Tuning an antibody against Theileria tubulin-specific chaperone A

The target is tubulin-specific chaperone A from the parasite Theileria, or possibly one domain of it. The site is a mostly helical surface that mixes aromatic and aliphatic side chains with charged ones. The binder is an antibody Fv, a paired heavy-chain and light-chain variable domain.

Target sequence: MNKKVDMLISTLNRIKDVSLKFKNPSFNHYFSKKAEDCLEMVNNKRENLTEEDVEKLINEYSELENVLNRQTTVQNLYYSDKTDVDK

Starting design: VH: EVQLQQSGAELVKPGASVKLSCKASGYTFTFYYMHWVKQRPGRGLEWIGRIYPLLSYEKYNEKFKSKATLTVDKPSSTAYMQLSSLTSEDSAVYYCARESDFFPIAFDYWGQGTTLTVSS VL: QAVVTQESALTTSPGETVTLTCRSSTGAVTTSHFWNWVQEKPDHLFTGLIGGTSIRLPGVPARFSGSLIGNKAALTITGAQTEDEAIYFCALESSDRWVFGGGTKLTVL

Predicted structure:
């Protein structure tokens, strides 16, 4: 249990770090918030967590981490800052 | 394939309680937030709250905290909303709606609605 | 707290471009605020259209697009069709709260 909870927390923190790589601030905030929401749930429901629940969460958020690592490059290519008046 | 099937219409007296249901199928129930929304006659929608079924973790609109209680039954893939101390103000159509799992946040599938009528 | 305001009704014609707008009383148009758009057709048939302010949900026709215009969220239908006659609600997510607008009745004549 404790090792798996530590894995989940580590995955969620890596998602927060990857989220900072989005130039689009909306995506940055959104994915950081997803990770923080899960951390909040884990902390509030710690006594009710099962090893199976934690494994399911690890699987889901590891998939998210993988998607984000792939998508930051693509999304940043198409993002433009509204203050860029020349282009 | 994704379906949210809500319980049938209710006619109740003021002061009573009612428990509405929303049965999910076609997806993994425990990994998607379930939301509840109130529609008053005419138009307008009010967000009541959400529950994460895997952990039974609830959040409420402050306006509905003393009115609504959200629960789930994981084995039957069913979400419930209990409304207490009913008044005529609670007469509405109530919907369950699924939140998409990652991006974008959206109410992607909706139930058909349950009409609640509170009359003396 | 926040009040989300929409046009009560709009009329357009097939093939025309129409834009529906939503405004928050708090001016919530920052990166920490997300707008959703939902379509209601007769008999309480709700369909999600746009999430994350500008992202079309799977299966939503390409004629629907979401954006920010000034201090408002916007849903644009480019080349409106008669089947687009519906009520359109926006919703704003802020700090784990959702606030819906009053809905815009779109008539396509």
């Amino acid at each position: 249990m404790n090792k798996k909870v530590d894995m989940l927390i580590s995955t969620l923190n890596r998602i927060k770090d990857v989220s900072l790589k989005f130039k689009n601030p909306s995506f940055n905030h959104y994915f950081s918030k997803k990770a923080e929401d899960c951390l909040e749930m884990v902390n509030n429901k710690r006594e009710n967590l099962t090893e199976e629940d934690v494994e399911k969460l690890i699987n889901e958020y590891s998939e998210l981490e993988n998607v984000l690592n792939r998508q930051t490059t693509v999304q940043n290519l198409y993002y433009s800052d509204k203050t860029d008046v020349d282009k | 394939e994704v379906q949210l099937q809500q319980s049938g219409a209710e006619l109740v007296k003021p002061g009573a309680s009612v428990k509405l249901s929303c049965k999910a199928s076609g997806y993994t129930f425990t990994f998607y937030y379930m939301h509840w929304v109130k529609q008053r006659p005419g138009r307008g929608l009010e967000w009541i709250g959400r529950i994460y079924p895997l952990l039974s973790y609830e959040k409420y609109n402050e306006k509905f905290k003393s009115k609504a209680t959200l629960t789930v039954d994981k084995p039957s893939s069913t979400a419930y909303m209990q409304l207490s101390s009913l008044t005529s103000e609670d007469s509405a159509v109530y919907y369950c709606a699924r939140e998409s799992d990652f991006f974008p946040i959206a109410f992607d599938y909706w139930g058909q609605g349950t009409t609640l009528t509170v009359s003396s | 707290q926040a009040v989300v305001t929409q046009e009560s009704a709009l009329t357009t014609s097939p093939g025309e471009t129409v834009t529906l707008t939503c405004r928050s009383s708090t001016g919530a148009v920052t990166t920490s605020h997300f707008w959703n758009w939902v379509q209601e057709k007769p008999d309480h048939l709700f369909t999600g259209l746009i999430g994350g302010t500008s992202i079309r949900l799977p299966g939503v026709p390409a004629r629907f697009s979401g954006s920010l215009i000034g201090n408002k969220a916007a849903l644009t239908i480019t080349g409106a069709q008669t089947e687009d006659e519906a009520i359109y609600f926006c919703a704003l997510e802020s700090s784990d709260r959702w606030v819906f607008g009053g809905g815009t009745k779109l008539t396509v004549l």

Every structure and binding effect here is a model prediction, and none is an experimental finding. Numbering runs sequentially along each chain, without an antibody numbering scheme. Each trial mutates the baseline, the best design so far, and its mutations carry forward only if they improve on it.

What happens with light-chain p.Ser32Arg/p.Ile55Asn? Ser32 only grazes target His29, and Ile55 only grazes target Phe27. The pair is predicted to stabilize the complex and becomes the baseline. Arg32 packs against His29, neighboring light-chain Thr31 gains a hydrogen bond to it, and Asn55 has no steady contact. A better hold on His29 may explain the gain, though neither mutation can be credited alone.

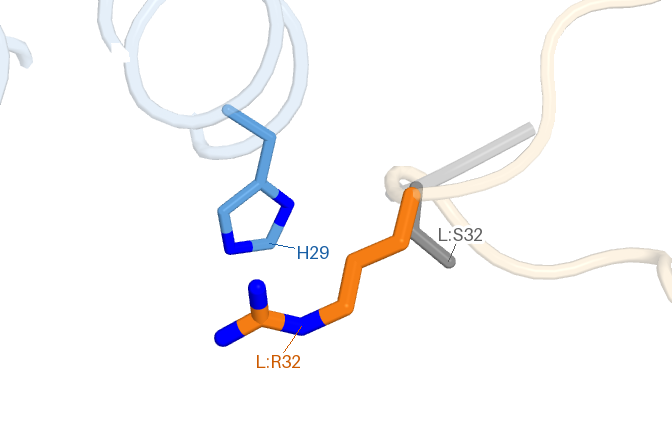
Light-chain p.Ser32Arg beside target His29, with the old side chain gray, the new one orange and target residues blue. Throughout, dashed lines are the polar contacts of just the one model drawn; the text goes by what most predictions agree on, which may be fewer bonds.

How does heavy-chain p.Tyr52Val fare? Tyr52, in CDR-H2, packs against target Met41. The mutation is predicted to destabilize the complex. Val52 makes no lasting contact and the pose shifts, pulling heavy-chain Phe31 off target Lys56 and Glu60. Valine is probably too short to stand in for the ring.

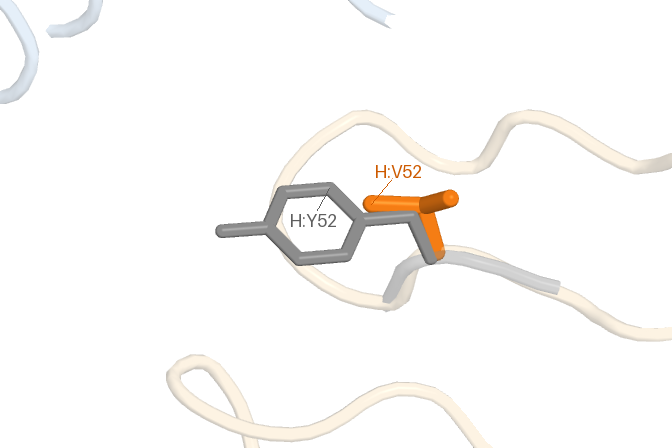
Heavy-chain p.Tyr52Val, with the old binder laid onto the new pose and no target residue near enough to draw.

What about heavy-chain p.Leu54Val with light-chain p.Phe34Lys? Leu54 rests on target Asp53 and Leu57, and Phe34 on target Tyr30 and Lys33. Together they are predicted to destabilize the complex severely, leaving no reliable pose. Valine shortens a hydrophobic contact, while lysine replaces a ring with a positive charge near Lys33. Either could be responsible.

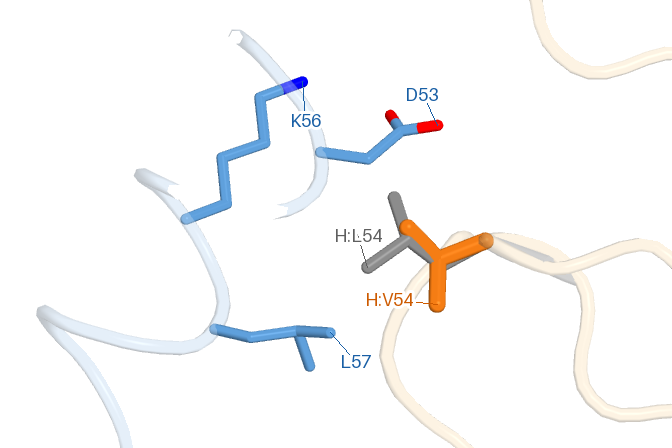
Heavy-chain p.Leu54Val laid onto the earlier design's pose, with target Asp53, Lys56 and Leu57.

What does heavy-chain p.Leu55Ala do? Leu55 lies against target Met41, Leu49 and Leu57. The predicted effect is to destabilize the complex. Ala55 keeps Met41 and Leu49 and adds a backbone hydrogen bond to target Asn48, but loses Leu57. Nearby hydrogen bonds to target Asn44 and Lys45 also go. A methyl group seems too small for this hydrophobic patch.

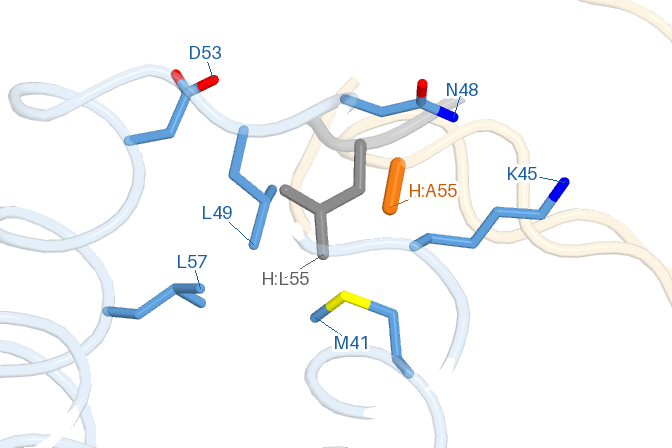
Heavy-chain p.Leu55Ala with target Met41, Asn48, Leu49 and Leu57.

Does light-chain p.Arg32Tyr matter? Arg32, in CDR-L1, packs on target His29. Tyrosine is predicted to destabilize the complex. It still touches His29, but light-chain Thr31 loses target Pro25 and heavy-chain Leu54 loses target Asp53. The rigid ring may nudge the binder out of place.

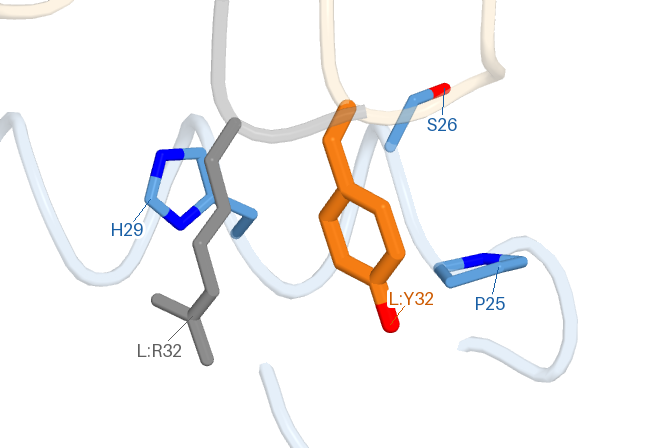
Light-chain p.Arg32Tyr with target Pro25, Ser26 and His29.

And heavy-chain p.Tyr52Trp? Here the tyrosine on target Met41 gives way to a larger ring. This is predicted to destabilize the complex greatly, and no dependable pose emerges. With valine also unfavorable, the position appears to need something close to tyrosine's size and shape.

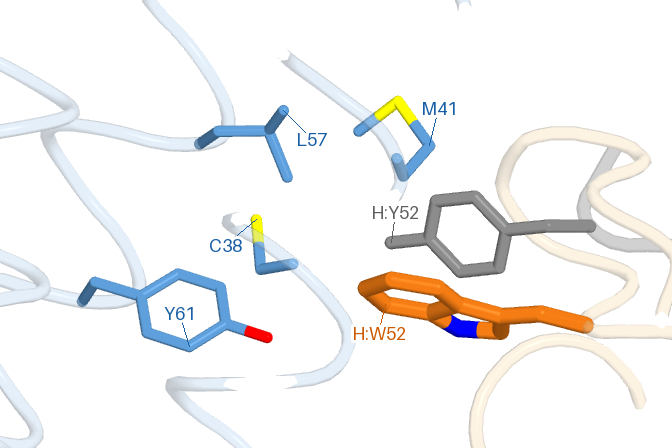
Heavy-chain p.Tyr52Trp with target Cys38, Met41, Leu57 and Tyr61.

What follows from light-chain p.Asp96Asn? Asp96, in CDR-L3, forms a salt bridge with target Lys33 and sits near target Asp37 and Glu40, which share its charge. The amide is predicted to stabilize the complex and is carried forward. Asn96 hydrogen-bonds to both Lys33 and Asp37. Removing the repulsion while keeping a polar group of similar shape is probably worth more than the salt bridge.

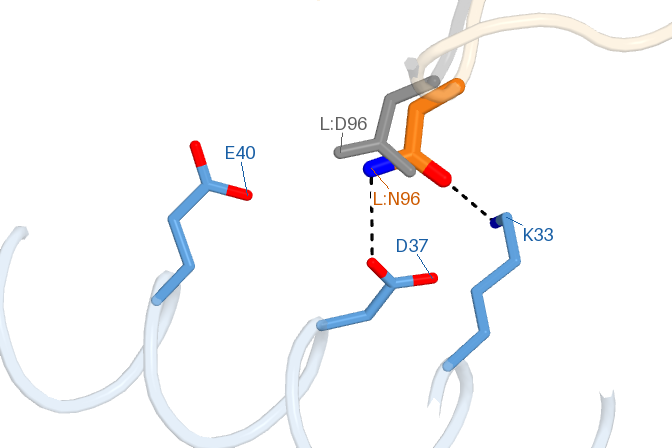
Light-chain p.Asp96Asn with target Lys33, Asp37 and Glu40.

How does the complex respond to heavy-chain p.Phe31Arg? Phe31, in CDR-H1, packs against target Lys56. Predicted stability is essentially unchanged, so the baseline stays. Arg31 lies on target Glu60 and forms a salt bridge with target Glu63. Exposed salt bridges compete with water, so this one may merely repay the lost ring packing.

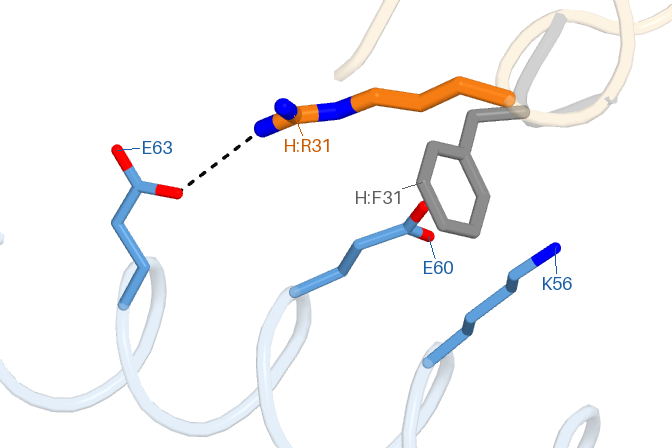
Heavy-chain p.Phe31Arg with target Lys56, Glu60 and Glu63.

What about heavy-chain p.Phe31Arg/p.Asp101Thr/p.Ile105Gly? Phe31 touches target Lys56. In CDR-H3, Asp101 makes a backbone hydrogen bond to target Lys34 and sits near the like-charged Glu60, while Ile105 packs on target Tyr30. The combination is predicted to stabilize the complex and becomes the baseline.

Arg31 again pairs with Glu63, Thr101 only brushes the target, and Gly105 makes a backbone hydrogen bond to Tyr30. Heavy-chain Ser100 gains a backbone hydrogen bond to Lys34, and heavy-chain Arg50 a salt bridge with target Asp37. Since arginine alone was neutral, the CDR-H3 pair probably matters, perhaps by relieving repulsion and letting the loop resettle. Their separate shares are unknown.

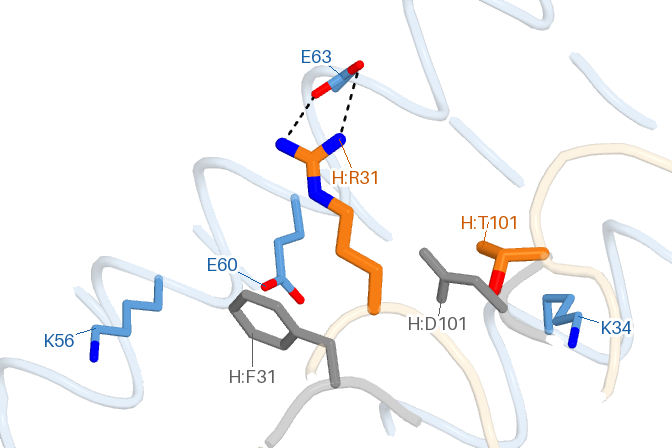
Heavy-chain p.Phe31Arg/p.Asp101Thr with target Lys34, Lys56, Glu60 and Glu63.

What is the effect of heavy-chain p.Phe102Asp? Phe102 packs against target Glu63, Leu64 and Val67. Aspartate is predicted to destabilize the complex sharply. It merely skims target Tyr30, the pose moves, and salt bridges to target Glu63 and Lys34 break. A small acid is likely a poor match for a hydrophobic surface edged by glutamates.

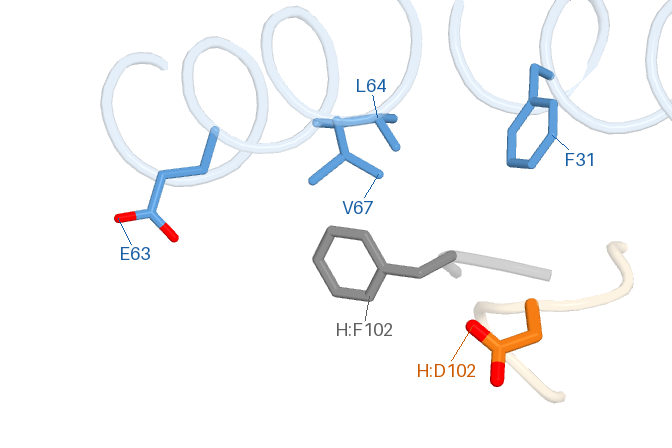
Heavy-chain p.Phe102Asp with target Phe31, Glu63, Leu64 and Val67.

Where does heavy-chain p.Thr101Ile lead? Thr101 lightly touches target Phe31, Lys34 and Leu64. The change is predicted to destabilize the complex by a wide margin. Ile101 also makes only glancing contact, while heavy-chain Arg50 loses target Asp37 and heavy-chain Phe103 loses target Phe27. Its own contacts do not explain so large an effect, though a bulkier, nonpolar residue may distort the loop.

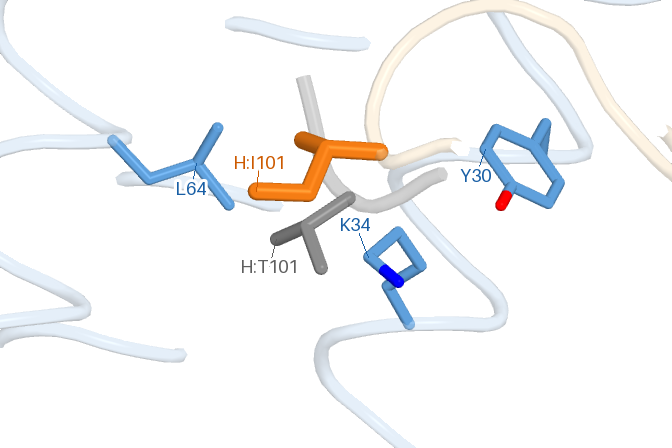
Heavy-chain p.Thr101Ile with target Tyr30, Lys34 and Leu64.

What does the reversion heavy-chain p.Arg31Phe do? Arg31 rests on target Glu60 and pairs with target Glu63. Restoring the ring is predicted to stabilize the complex, and it joins the baseline. Phe31 now packs on both Lys56 and Glu60 of the target. With CDR-H3 altered, that packing apparently outweighs the salt bridge, so a swap that is neutral in one background can matter in another.

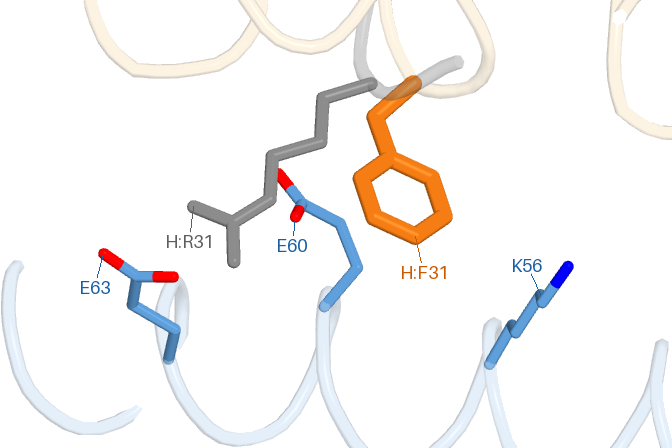
Heavy-chain p.Arg31Phe with target Lys56, Glu60 and Glu63.

How does light-chain p.Arg32Leu compare? Arg32 still leans on target His29. The model predicts about the same stability, and arginine stays. Leu32 packs on His29 too, and light-chain Asn55 picks up a hydrogen bond to target Asn24. The contact does not seem to need a charge.

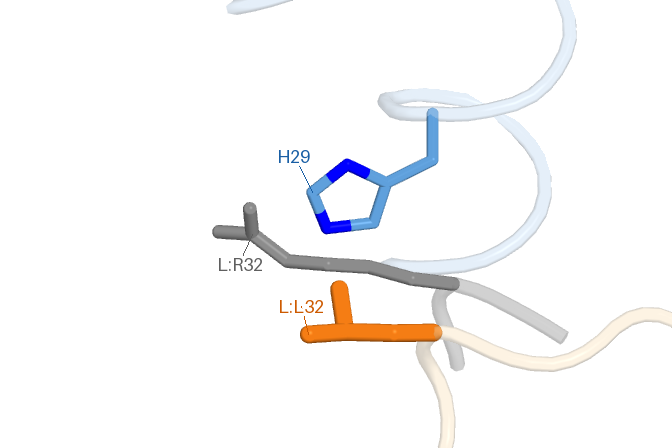
Light-chain p.Arg32Leu beside target His29.

What comes of heavy-chain p.Tyr33Glu? Tyr33, in CDR-H1, packs on target Met41. Glutamate is predicted to destabilize the complex. It finds no steady partner, and the salt bridges from heavy-chain Arg50 to target Asp37 and heavy-chain Glu99 to target Lys34 disappear. Uncovering Met41 and adding an acid near Asp37 may both contribute.

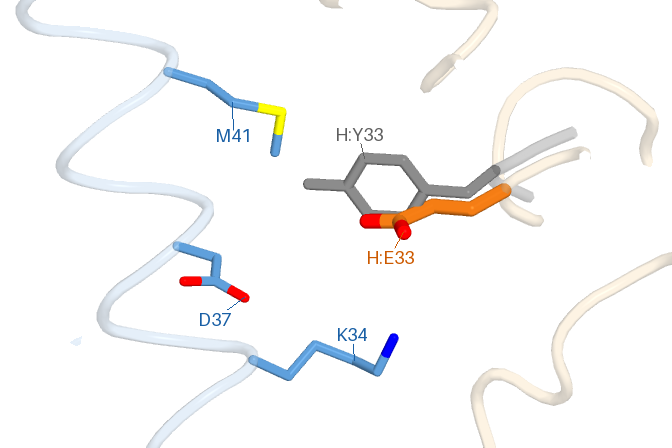
Heavy-chain p.Tyr33Glu with target Lys34, Asp37 and Met41.

And light-chain p.Arg32Lys? This replaces the arginine on target His29 with another long, positive side chain. Predicted stability hardly moves, so the baseline stands. Lys32 keeps the His29 contact. Arginine, leucine and lysine all seem to supply enough nonpolar chain, with more flexibility than tyrosine.

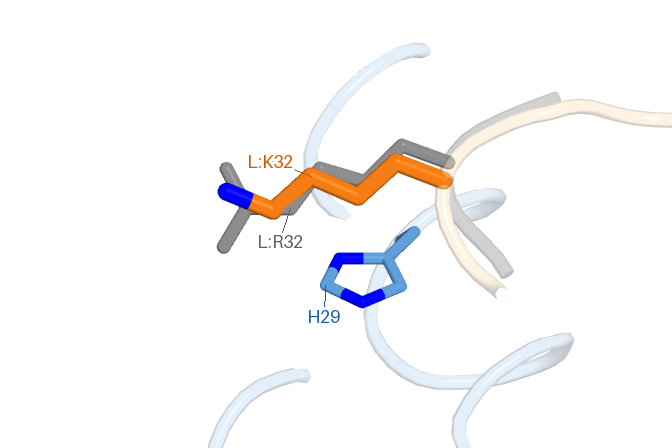
Light-chain p.Arg32Lys beside target His29.

What happens with heavy-chain p.Phe31His/p.Tyr57Lys? Phe31 packs on target Lys56 and Glu60. Tyr57 lies across target Met41, Asn44 and Lys45 and hydrogen-bonds to Asn44. The pair is predicted to destabilize the complex drastically, with no trustworthy pose. Losing Tyr57's ring and placing a positive charge near Lys45 is a plausible cause, but the histidine's share cannot be separated.

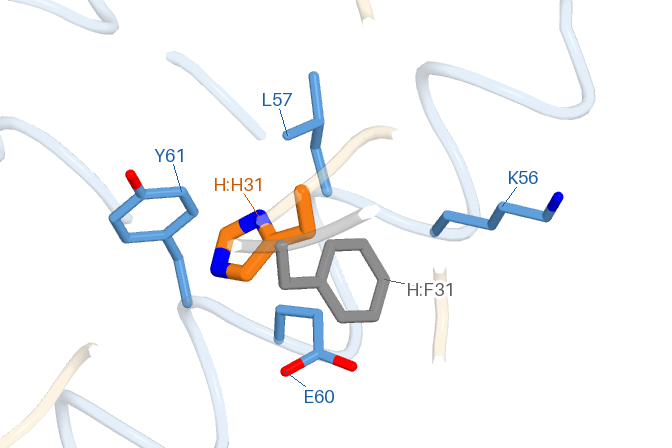
Heavy-chain p.Phe31His with target Lys56, Leu57, Glu60 and Tyr61.

The best design overall is the baseline reached when heavy-chain Phe31 is restored. It carries heavy-chain p.Asp101Thr/p.Ile105Gly and light-chain p.Ser32Arg/p.Ile55Asn/p.Asp96Asn. Its modelled interface is confident, and it is predicted to form a far more stable complex than the starting design.

Final design: VH: EVQLQQSGAELVKPGASVKLSCKASGYTFTFYYMHWVKQRPGRGLEWIGRIYPLLSYEKYNEKFKSKATLTVDKPSSTAYMQLSSLTSEDSAVYYCARESTFFPGAFDYWGQGTTLTVSS VL: QAVVTQESALTTSPGETVTLTCRSSTGAVTTRHFWNWVQEKPDHLFTGLIGGTSNRLPGVPARFSGSLIGNKAALTITGAQTEDEAIYFCALESSNRWVFGGGTKLTVL

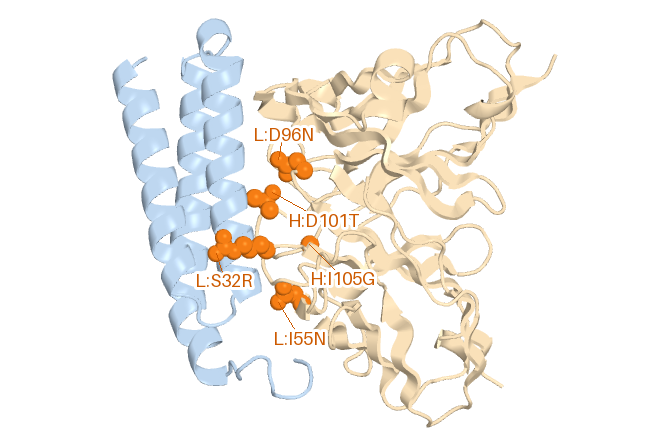
The whole final complex, with the target pale blue, the binder pale orange and side chains that differ from the start as orange spheres.

So what does this target want? The predictions favor hydrophobic cover on two patches. Around target Met41, Leu49 and Leu57, that means heavy-chain Tyr33, Tyr52 and Leu55, probably helped by Leu54 and Tyr57, which were changed only alongside other residues. On target Leu64 and Val67, it means a large nonpolar group like heavy-chain Phe102. Heavy-chain Phe31 suits target Lys56 and Glu60.

Near target Tyr30 and Lys34, the predictions favor a CDR-H3 with small, uncharged Thr101 and Gly105 and backbone hydrogen bonds to the target. Light-chain Phe34 also covers Tyr30. Where target Lys33 meets Asp37, neutral light-chain Asn96 does better than an acid, with light-chain Glu93 and heavy-chain Arg50 supplying the salt bridges. Target His29 accepts arginine, lysine or leucine at light-chain position 32.

The predictions argue against acids in place of heavy-chain Tyr33 or Phe102, shrinking heavy-chain Leu55, resizing heavy-chain Tyr52, isoleucine at heavy-chain position 101 and tyrosine at light-chain position 32.